Mutating a minibinder against a Listeria grayi ABM domain-containing protein

The target, an ABM domain-containing protein from Listeria grayi, is modelled with this sequence: MIFIQARLTVKTEKIDTFVEKAQSLIAASTAETGNVRYELVKAVDQPNVFYMLEQWQDAAAVASHNESAHFKGFSEQSAILLEANPEITLLQPLKEGNN

The starting binder has 79 residues: SEELAKRLKRMMSELGEKVDDKEAKEIAKEVESYDGSESLQEFVEKVLKKVDFVKNSSLRRLFIFRLSMMLVAIKLYNQ

Folding the sequences together gives this model.
């Protein structure tokens, strides 16, 4: 089980366009084999900061997503929509807990 | 490795950049040095110094997006 967080800082004047494009990406990505979760959330106190929260079954599912037309197309839009570099984080669950 | 260099060159070509084999190999060597001691963000910044030839800021942002997701996939493959 693989968790990915993409922090996206959007140009203020492009927020409506960004949300529209992200909704198309979400629809296509949730239809992929091996996708468990693909959600866009908004930072309450930072109206131009969004996170894409992703969960995938395995590494093959992530690799397939990266080669998809919908991801490649969305990544190309980032040149127009974002005002900062995207910040991609791979997250891992704690296996042993807190002691 | 030679395979990672081919992947990088293919990715750069898809973005409209022409990268010679030497440049792709240099970037591949840097990417292969990732051992997890740094955050992914810090490591991406190191790789970006190697691709100074990508001057267009919009194209650099696209490259960062694609590179970051490629590195995630590579890290997962090596686990």
């Amino acid at each position: 089980m693989i968790f990915i967080q993409a922090r996206l800082t959007v140009k203020t004047e492009k927020i409506d366009t960004f949300v529209e494009k992200a909704q198309s990406l979400i629809a296509a990505s949730t239809a992929e084999t091996g996708n468990v979760r693909y959600e866009l959330v908004k930072a309450v106190d930072q109206p131009n900061v969004f996170y894409m929260l992703e969960q995938w079954q395995d590494a093959a599912a992530v690799a397939s997503h990266n080669e998809s037309a919908h991801f490649k197309g969305f990544s190309e839009q980032s040149a127009i929509l974002l005002e900062a570099n995207p910040e991609i984080t791979l997250l891992q669950p704690l296996k042993e807990g807190n002691n | 490795s030679e395979e990672l260099a081919k992947r990088l060159k293919r990715m750069m070509s898809e973005l409209g950049e022409k990268v010679d084999d030497k440049e792709a190999k240099e970037i591949a060597k840097e990417v292969e040095s990732y051992d997890g001691s740094e955050s992914l963000q810090e490591f991406v910044e190191k790789v970006l110094k190697k691709v100074d030839f990508v001057k267009n800021s919009s194209l650099r942002r696209l490259f960062i997006f694609r590179l970051s997701m490629m590195l995630v996939a590579i890290k997962l493959y090596n686990q």

The site combines target helices, including Phe71, Lys72 and Ser75, with hydrophobic strand residues Ile2, Ile4, Ile88 and Leu90 and a loop from Leu82 to Pro86. The binder lays its fourth helix across it, with Arg61 at the loop, Phe65 and Met69 in the hydrophobic middle, and Val72 and Leu76 on the strands.

All structures here are computed, and every statement about binding is a prediction drawn from them, not a measurement. Each mutant is compared with the template, the best design so far, from which it is made.

The first mutant, E14H with M69S, is a poorer predicted binder. In the template, Glu14 forms a salt bridge with target Lys72, and Met69 lies against target Ile4, Phe71 and Ile88. The mutant cannot be placed reliably on the target, but serine is probably too small and polar to replace methionine, and histidine cannot supply the negative charge.

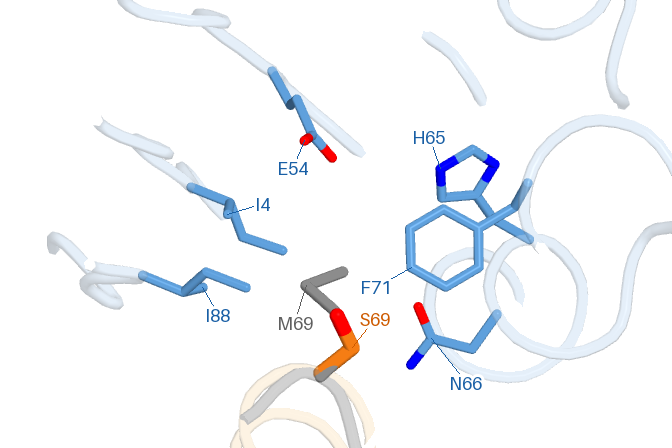
M69S beside target Ile4, Asn66, Phe71 and Ile88, with the old side chain gray, the new one orange and target residues blue. Here and below, any dashes link polar atoms that lie close in one sampled model; the text goes by what most predictions agree on, which may be fewer bonds.

R66E with M69K is expected to be a weaker binder. Binder Arg66 originally rests against target Lys72, next to the nonpolar patch covered by Met69. No dependable complex emerges, though burying lysine's charge in that patch would plausibly be costly.

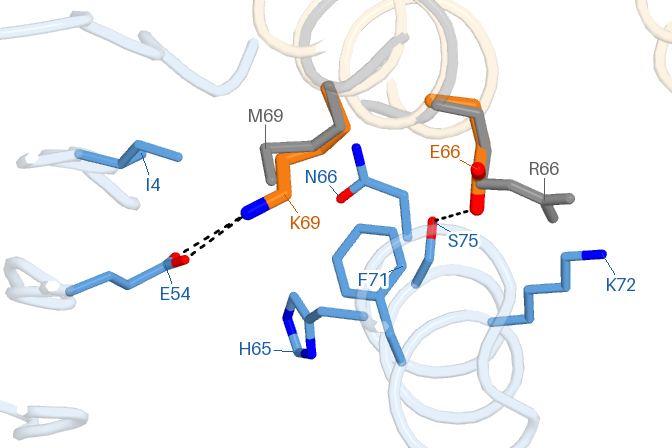
M69K and R66E near target Ile4, Phe71 and Lys72.

Together, S68P, M70I and V72F are predicted to be severely damaging. The template's Ser68 touches target Ile88, its Val72 meets target Ile4 and Leu90, and its Met70 only grazes the site. The new contacts are uncertain. Proline may distort the helix here, or phenylalanine may crowd the strands.

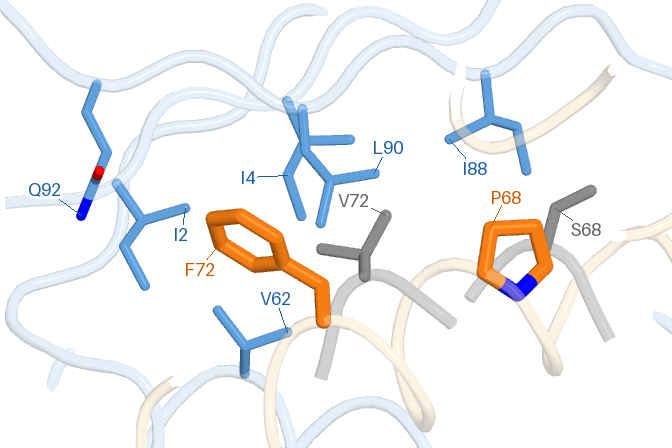
V72F and S68P near target Ile4, Ile88 and Leu90.

A73P with K75Y is a better predicted binder and becomes the template. Binder Ala73 hardly reaches target Asn66, whereas Pro73 sits against target Ala59 and Ala63. Tyr75 keeps the lysine's contact with target Leu90, and binder Glu45 gains a hydrogen bond to target Asn85. Either ring could improve the nonpolar fit, even though proline usually suits helices poorly.

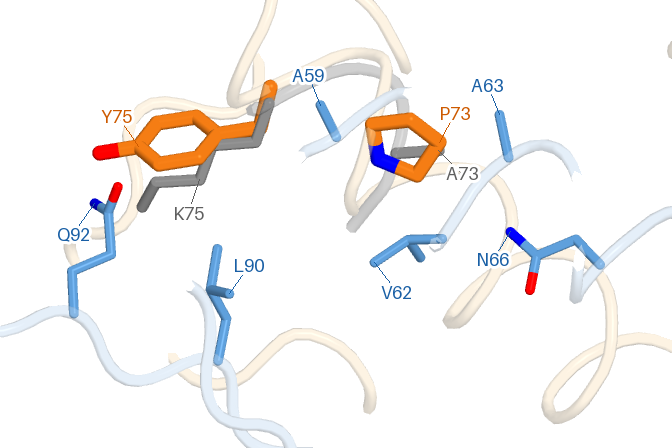
A73P and K75Y with target Ala59, Ala63 and Leu90.

E14L is predicted to be tolerated, and the template stays. Binder Glu14 now only brushes target Lys72, and leucine finds no lasting partner, so there seems little to lose. This also hints that M69S was the costlier half of the first mutant.

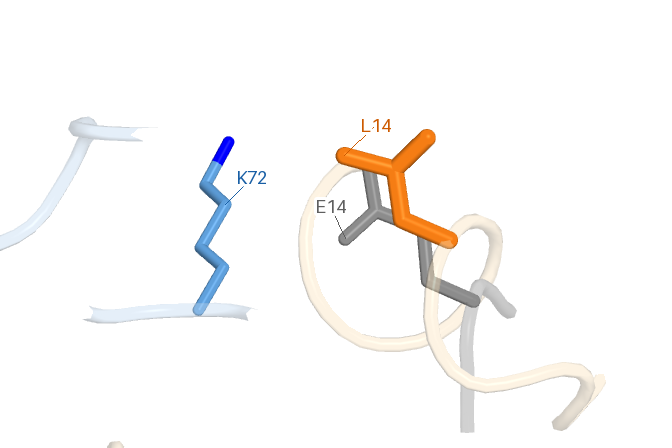
E14L near target Lys72.

The combination of R10L, E14S and L76N is expected to bind about equally well and is not kept. Binder Arg10 gives up a salt bridge to target Glu67, and Ser14 makes no stable contact. Asn76 retains the leucine's contacts with target Ile2 and Ala59 but not Leu90. These peripheral interactions appear dispensable.

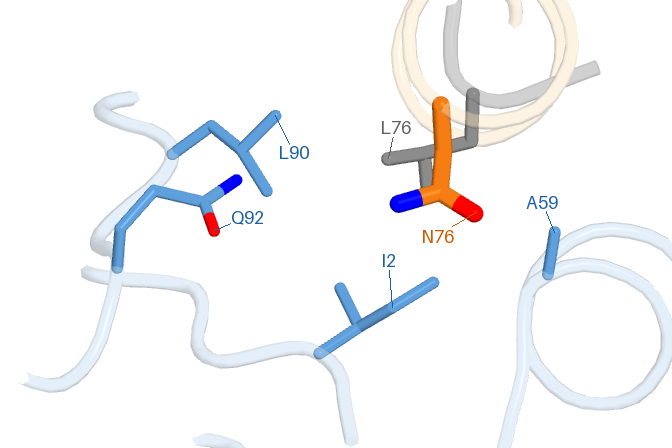
L76N beside target Ile2, Ala59 and Leu90.

R61K with L62V is predicted to be advantageous, and both are carried forward. Binder Arg61 hydrogen-bonds to the backbone of target Leu82 and Ala84. Lys61 lies along the same loop without those bonds and also touches target Ala79. Val62, like the leucine, meets target Ser75 and Glu76. Smaller side chains may settle more easily here, but the contacts offer no clear explanation.

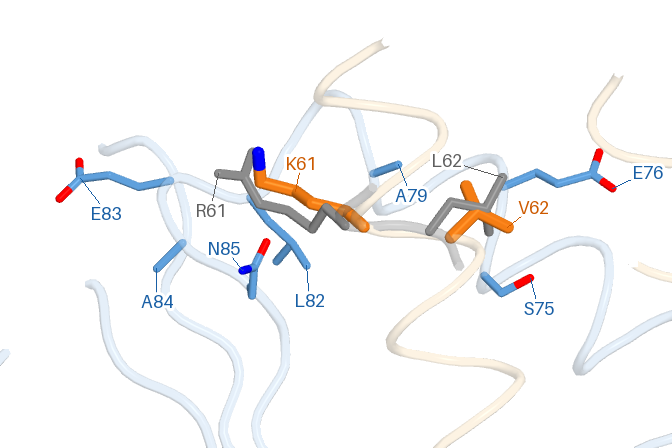
R61K and L62V with target Ser75, Glu76, Ala79, Leu82 and Ala84.

K61E with M69I is expected to be a much weaker binder. Of the lysine's target partners, Glu61 keeps only Pro86. Ile69 loses target Ile4 and Ile88 and the backbone hydrogen bond to target Asn66, while binder Arg66 loses its hydrogen bonds and salt bridge. Glutamate may be repelled by the loop's carbonyls and target Glu83, and branched isoleucine lacks methionine's reach.

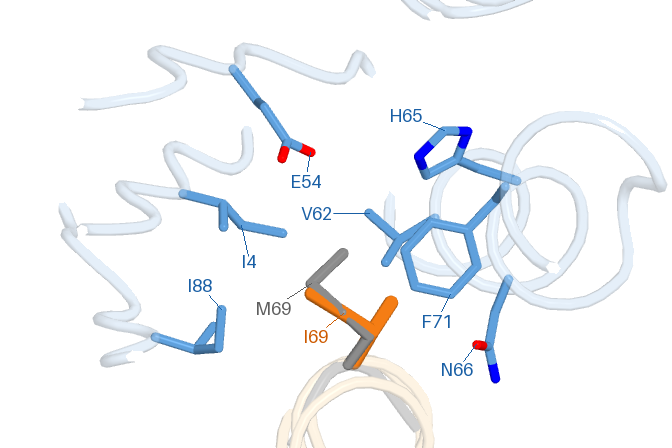
M69I among target Ile4, Asn66, Phe71 and Ile88.

L40F gives a better predicted binder and joins the template. On the binder's third helix, Leu40 touches only target Ile88, whereas Phe40 spans Ile88 and Leu90. The broader ring probably covers this hydrophobic strand more fully, outweighing lost contacts with target Pro86 and Glu87. Because the mutation comes alone, the gain can be assigned to it.

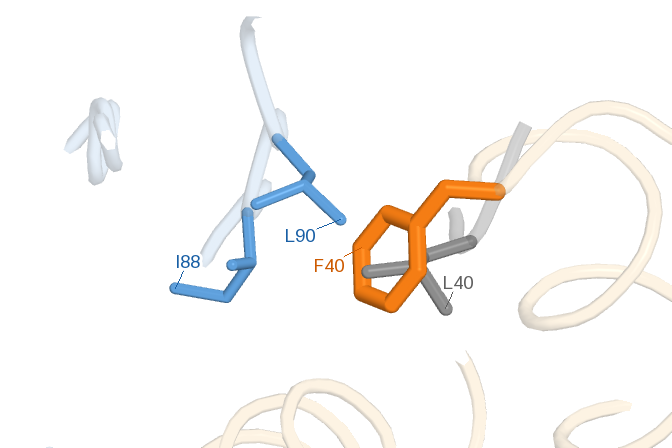
L40F at target Ile88 and Leu90, with the old binder laid onto the new pose.

The pair S58L and M69L is predicted to be damaging. Binder Ser58 hydrogen-bonds to the backbone of target Ala79, and Leu58 loses that bond while adding contact with target Ile80. Leu69 keeps methionine's hydrophobic partners. The missing bond or leucine's different shape could be responsible.

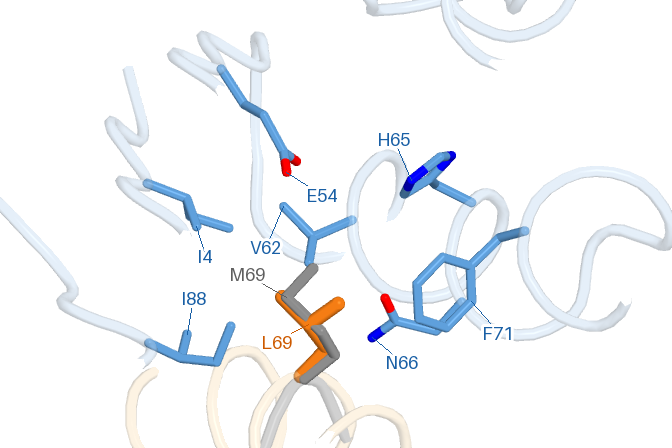
M69L among target Ile4, Asn66, Phe71 and Ile88.

R66V with M69N is a far poorer predicted binder. The template's Arg66 hydrogen-bonds to target Ser75 and the Lys72 backbone, and pairs with target Glu76. Valine's side chain can do none of this, and Asn69 brings an amide to methionine's nonpolar patch. Both explanations are inferences, since the mutant's position on the target is unresolved.

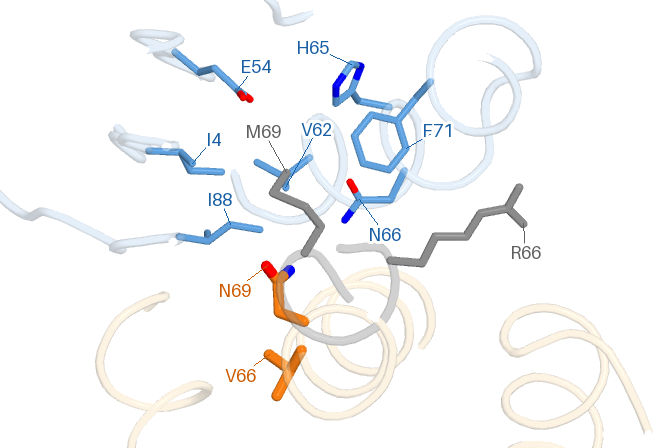
M69N and R66V, with target Ile4, Asn66, Phe71 and Ile88.

K61R with V62L, which restores the starting residues, is expected to be a weaker binder. Arg61 adds target Glu83 and Pro86 but lacks the hydrogen bond that Lys61 now makes to the target's Leu82 backbone. Leu62 keeps valine's partners, while binder Arg66 loses its bond to target Lys72. The predictions thus prefer lysine and valine in both directions, without separating the two.

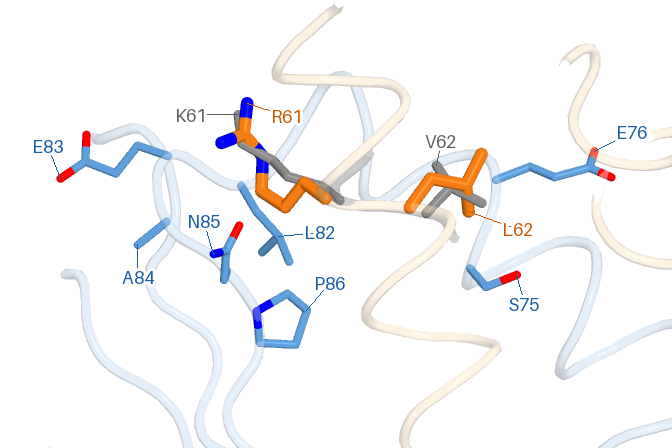
K61R and V62L with target Ser75, Glu76 and Leu82 through Pro86.

F65W together with Y75R is predicted to be highly damaging. Binder Phe65 sits among target Leu8, Phe71, Phe74, Ser75, Ser78, Pro86 and Ile88, and Trp65 keeps them all and adds Leu82. Arg75 still touches target Leu90. These contacts do not explain so large a loss, though the bigger ring or a charge beside Leu90 might.

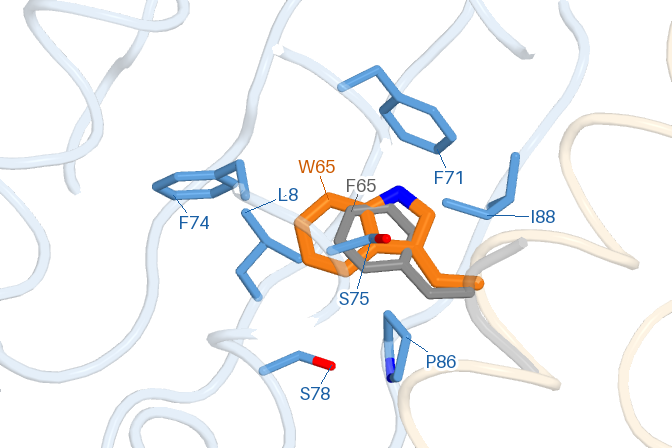
F65W among target Leu8, Phe71, Phe74 and Pro86.

The mutant carrying E2K, I27L and F65W is expected to be a stronger binder, and all three mutations enter the template. Binder positions 2 and 27 have no persistent target contact before or after. Trp65 again reaches target Leu82, this time releasing Ile88. Fuller filling of the pocket is a plausible cause, although the other two mutations may contribute. Suspicion for the previous result now shifts toward Y75R.

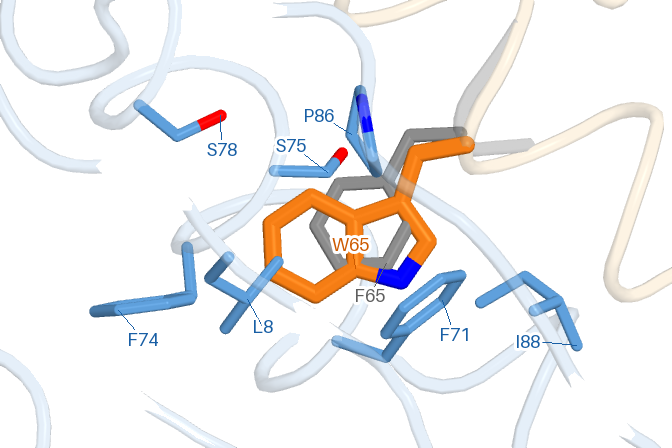
F65W beside target Leu8, Phe71, Phe74 and Ile88.

E17V, V19I and I64V make a poorer predicted binder. The first two lie in a binder loop that does not engage the target in either form. Ile64 touches target Asn85, and Val64 adds Pro86, while binder Leu15 loses target Glu76. The cause is unclear from such small changes.

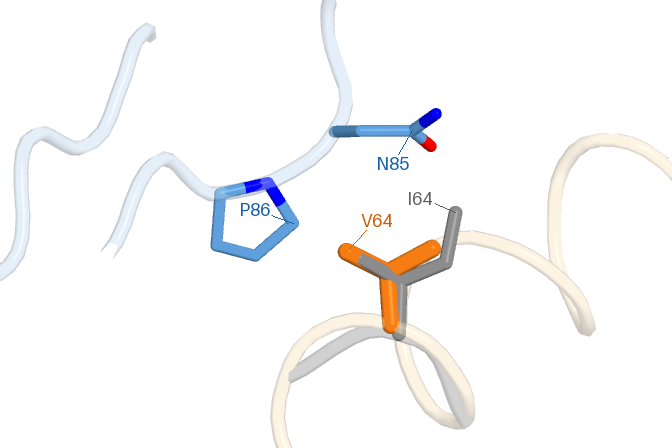
I64V beside target Asn85 and Pro86.

S57A is predicted to be tolerated, leaving the template unchanged. Although it lies on the binder's fourth helix, neither residue holds a target contact, which fits the neutral result.

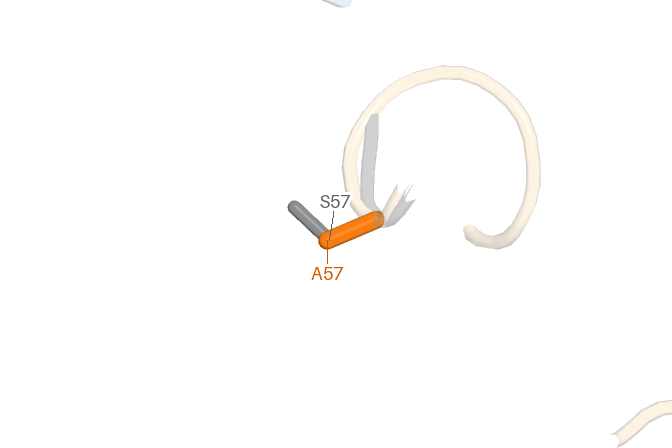
S57A, with no target residue close enough to draw.

F53S with I64V is expected to be a far weaker binder. Val64 again adds target Pro86 to Asn85, and binder Leu15 again loses target Glu76. Loop position 53 has no regular target partner with either residue, so phenylalanine may instead support the binder's own fold.

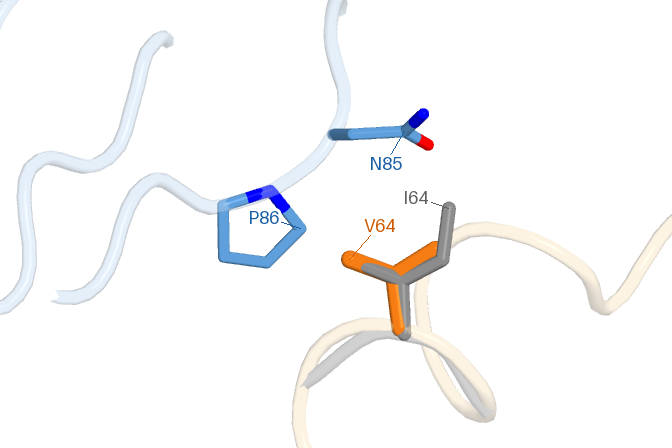
I64V near target Asn85 and Pro86.

Combining E38I, F53S and I64V is predicted to be damaging. Neither loop position engages the target before or after, and Val64 once more adds target Pro86. Binder Ser58 loses its hold on target Ala79, which may contribute. The drop is smaller than without E38I, for reasons the contacts leave open.

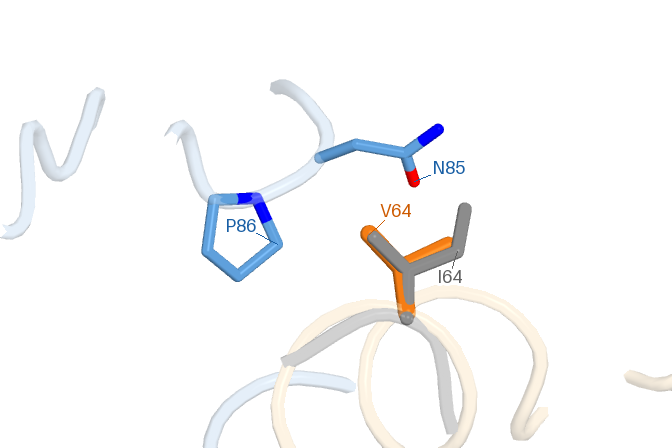
I64V with target Asn85 and Pro86.

The best design overall carries E2K, I27L, L40F, R61K, L62V, F65W, A73P and K75Y. It is a far better predicted binder than the start, with a confidently modelled interface: SKELAKRLKRMMSELGEKVDDKEAKELAKEVESYDGSESFQEFVEKVLKKVDFVKNSSLRKVFIWRLSMMLVPIYLYNQ

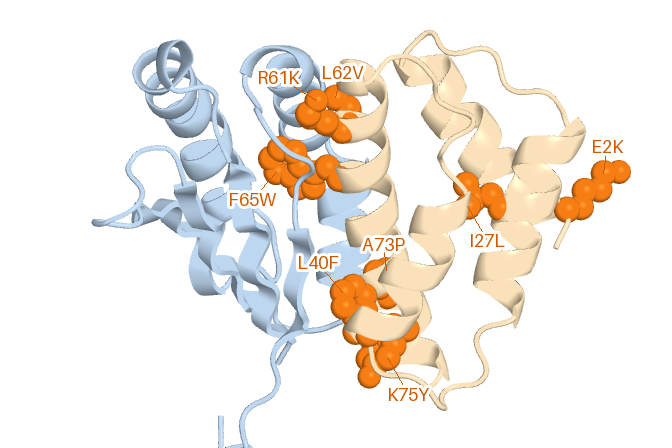
The final complex, with the target pale blue, the binder pale orange and side chains that differ from the start as orange spheres.

For this target, the predictions favor a helix with a hydrophobic centre. Binder position 65 suits a large aromatic ring beside target Leu8, Phe71 and Phe74, and position 69 suits methionine, which reaches target Ile4, Phe71 and Ile88. Binder Phe40 extends the cover over target Ile88 and Leu90, while Pro73 and Tyr75 are favored as a pair, as are Lys61 and Val62. Binder Ser58 and Arg66 supply polar contacts around this centre, whereas positions 10, 14, 57 and 76 show some freedom.

The predictions argue against replacing Met69, since every substitute fares worse, although each comes with a second mutation. With the same caution, they disfavor glutamate at binder position 61, arginine at 75, loss of Arg66, and the combination that includes Pro68 and Phe72. They also favor keeping binder Phe53 and Ile64, which may matter more than their limited contact with the target suggests.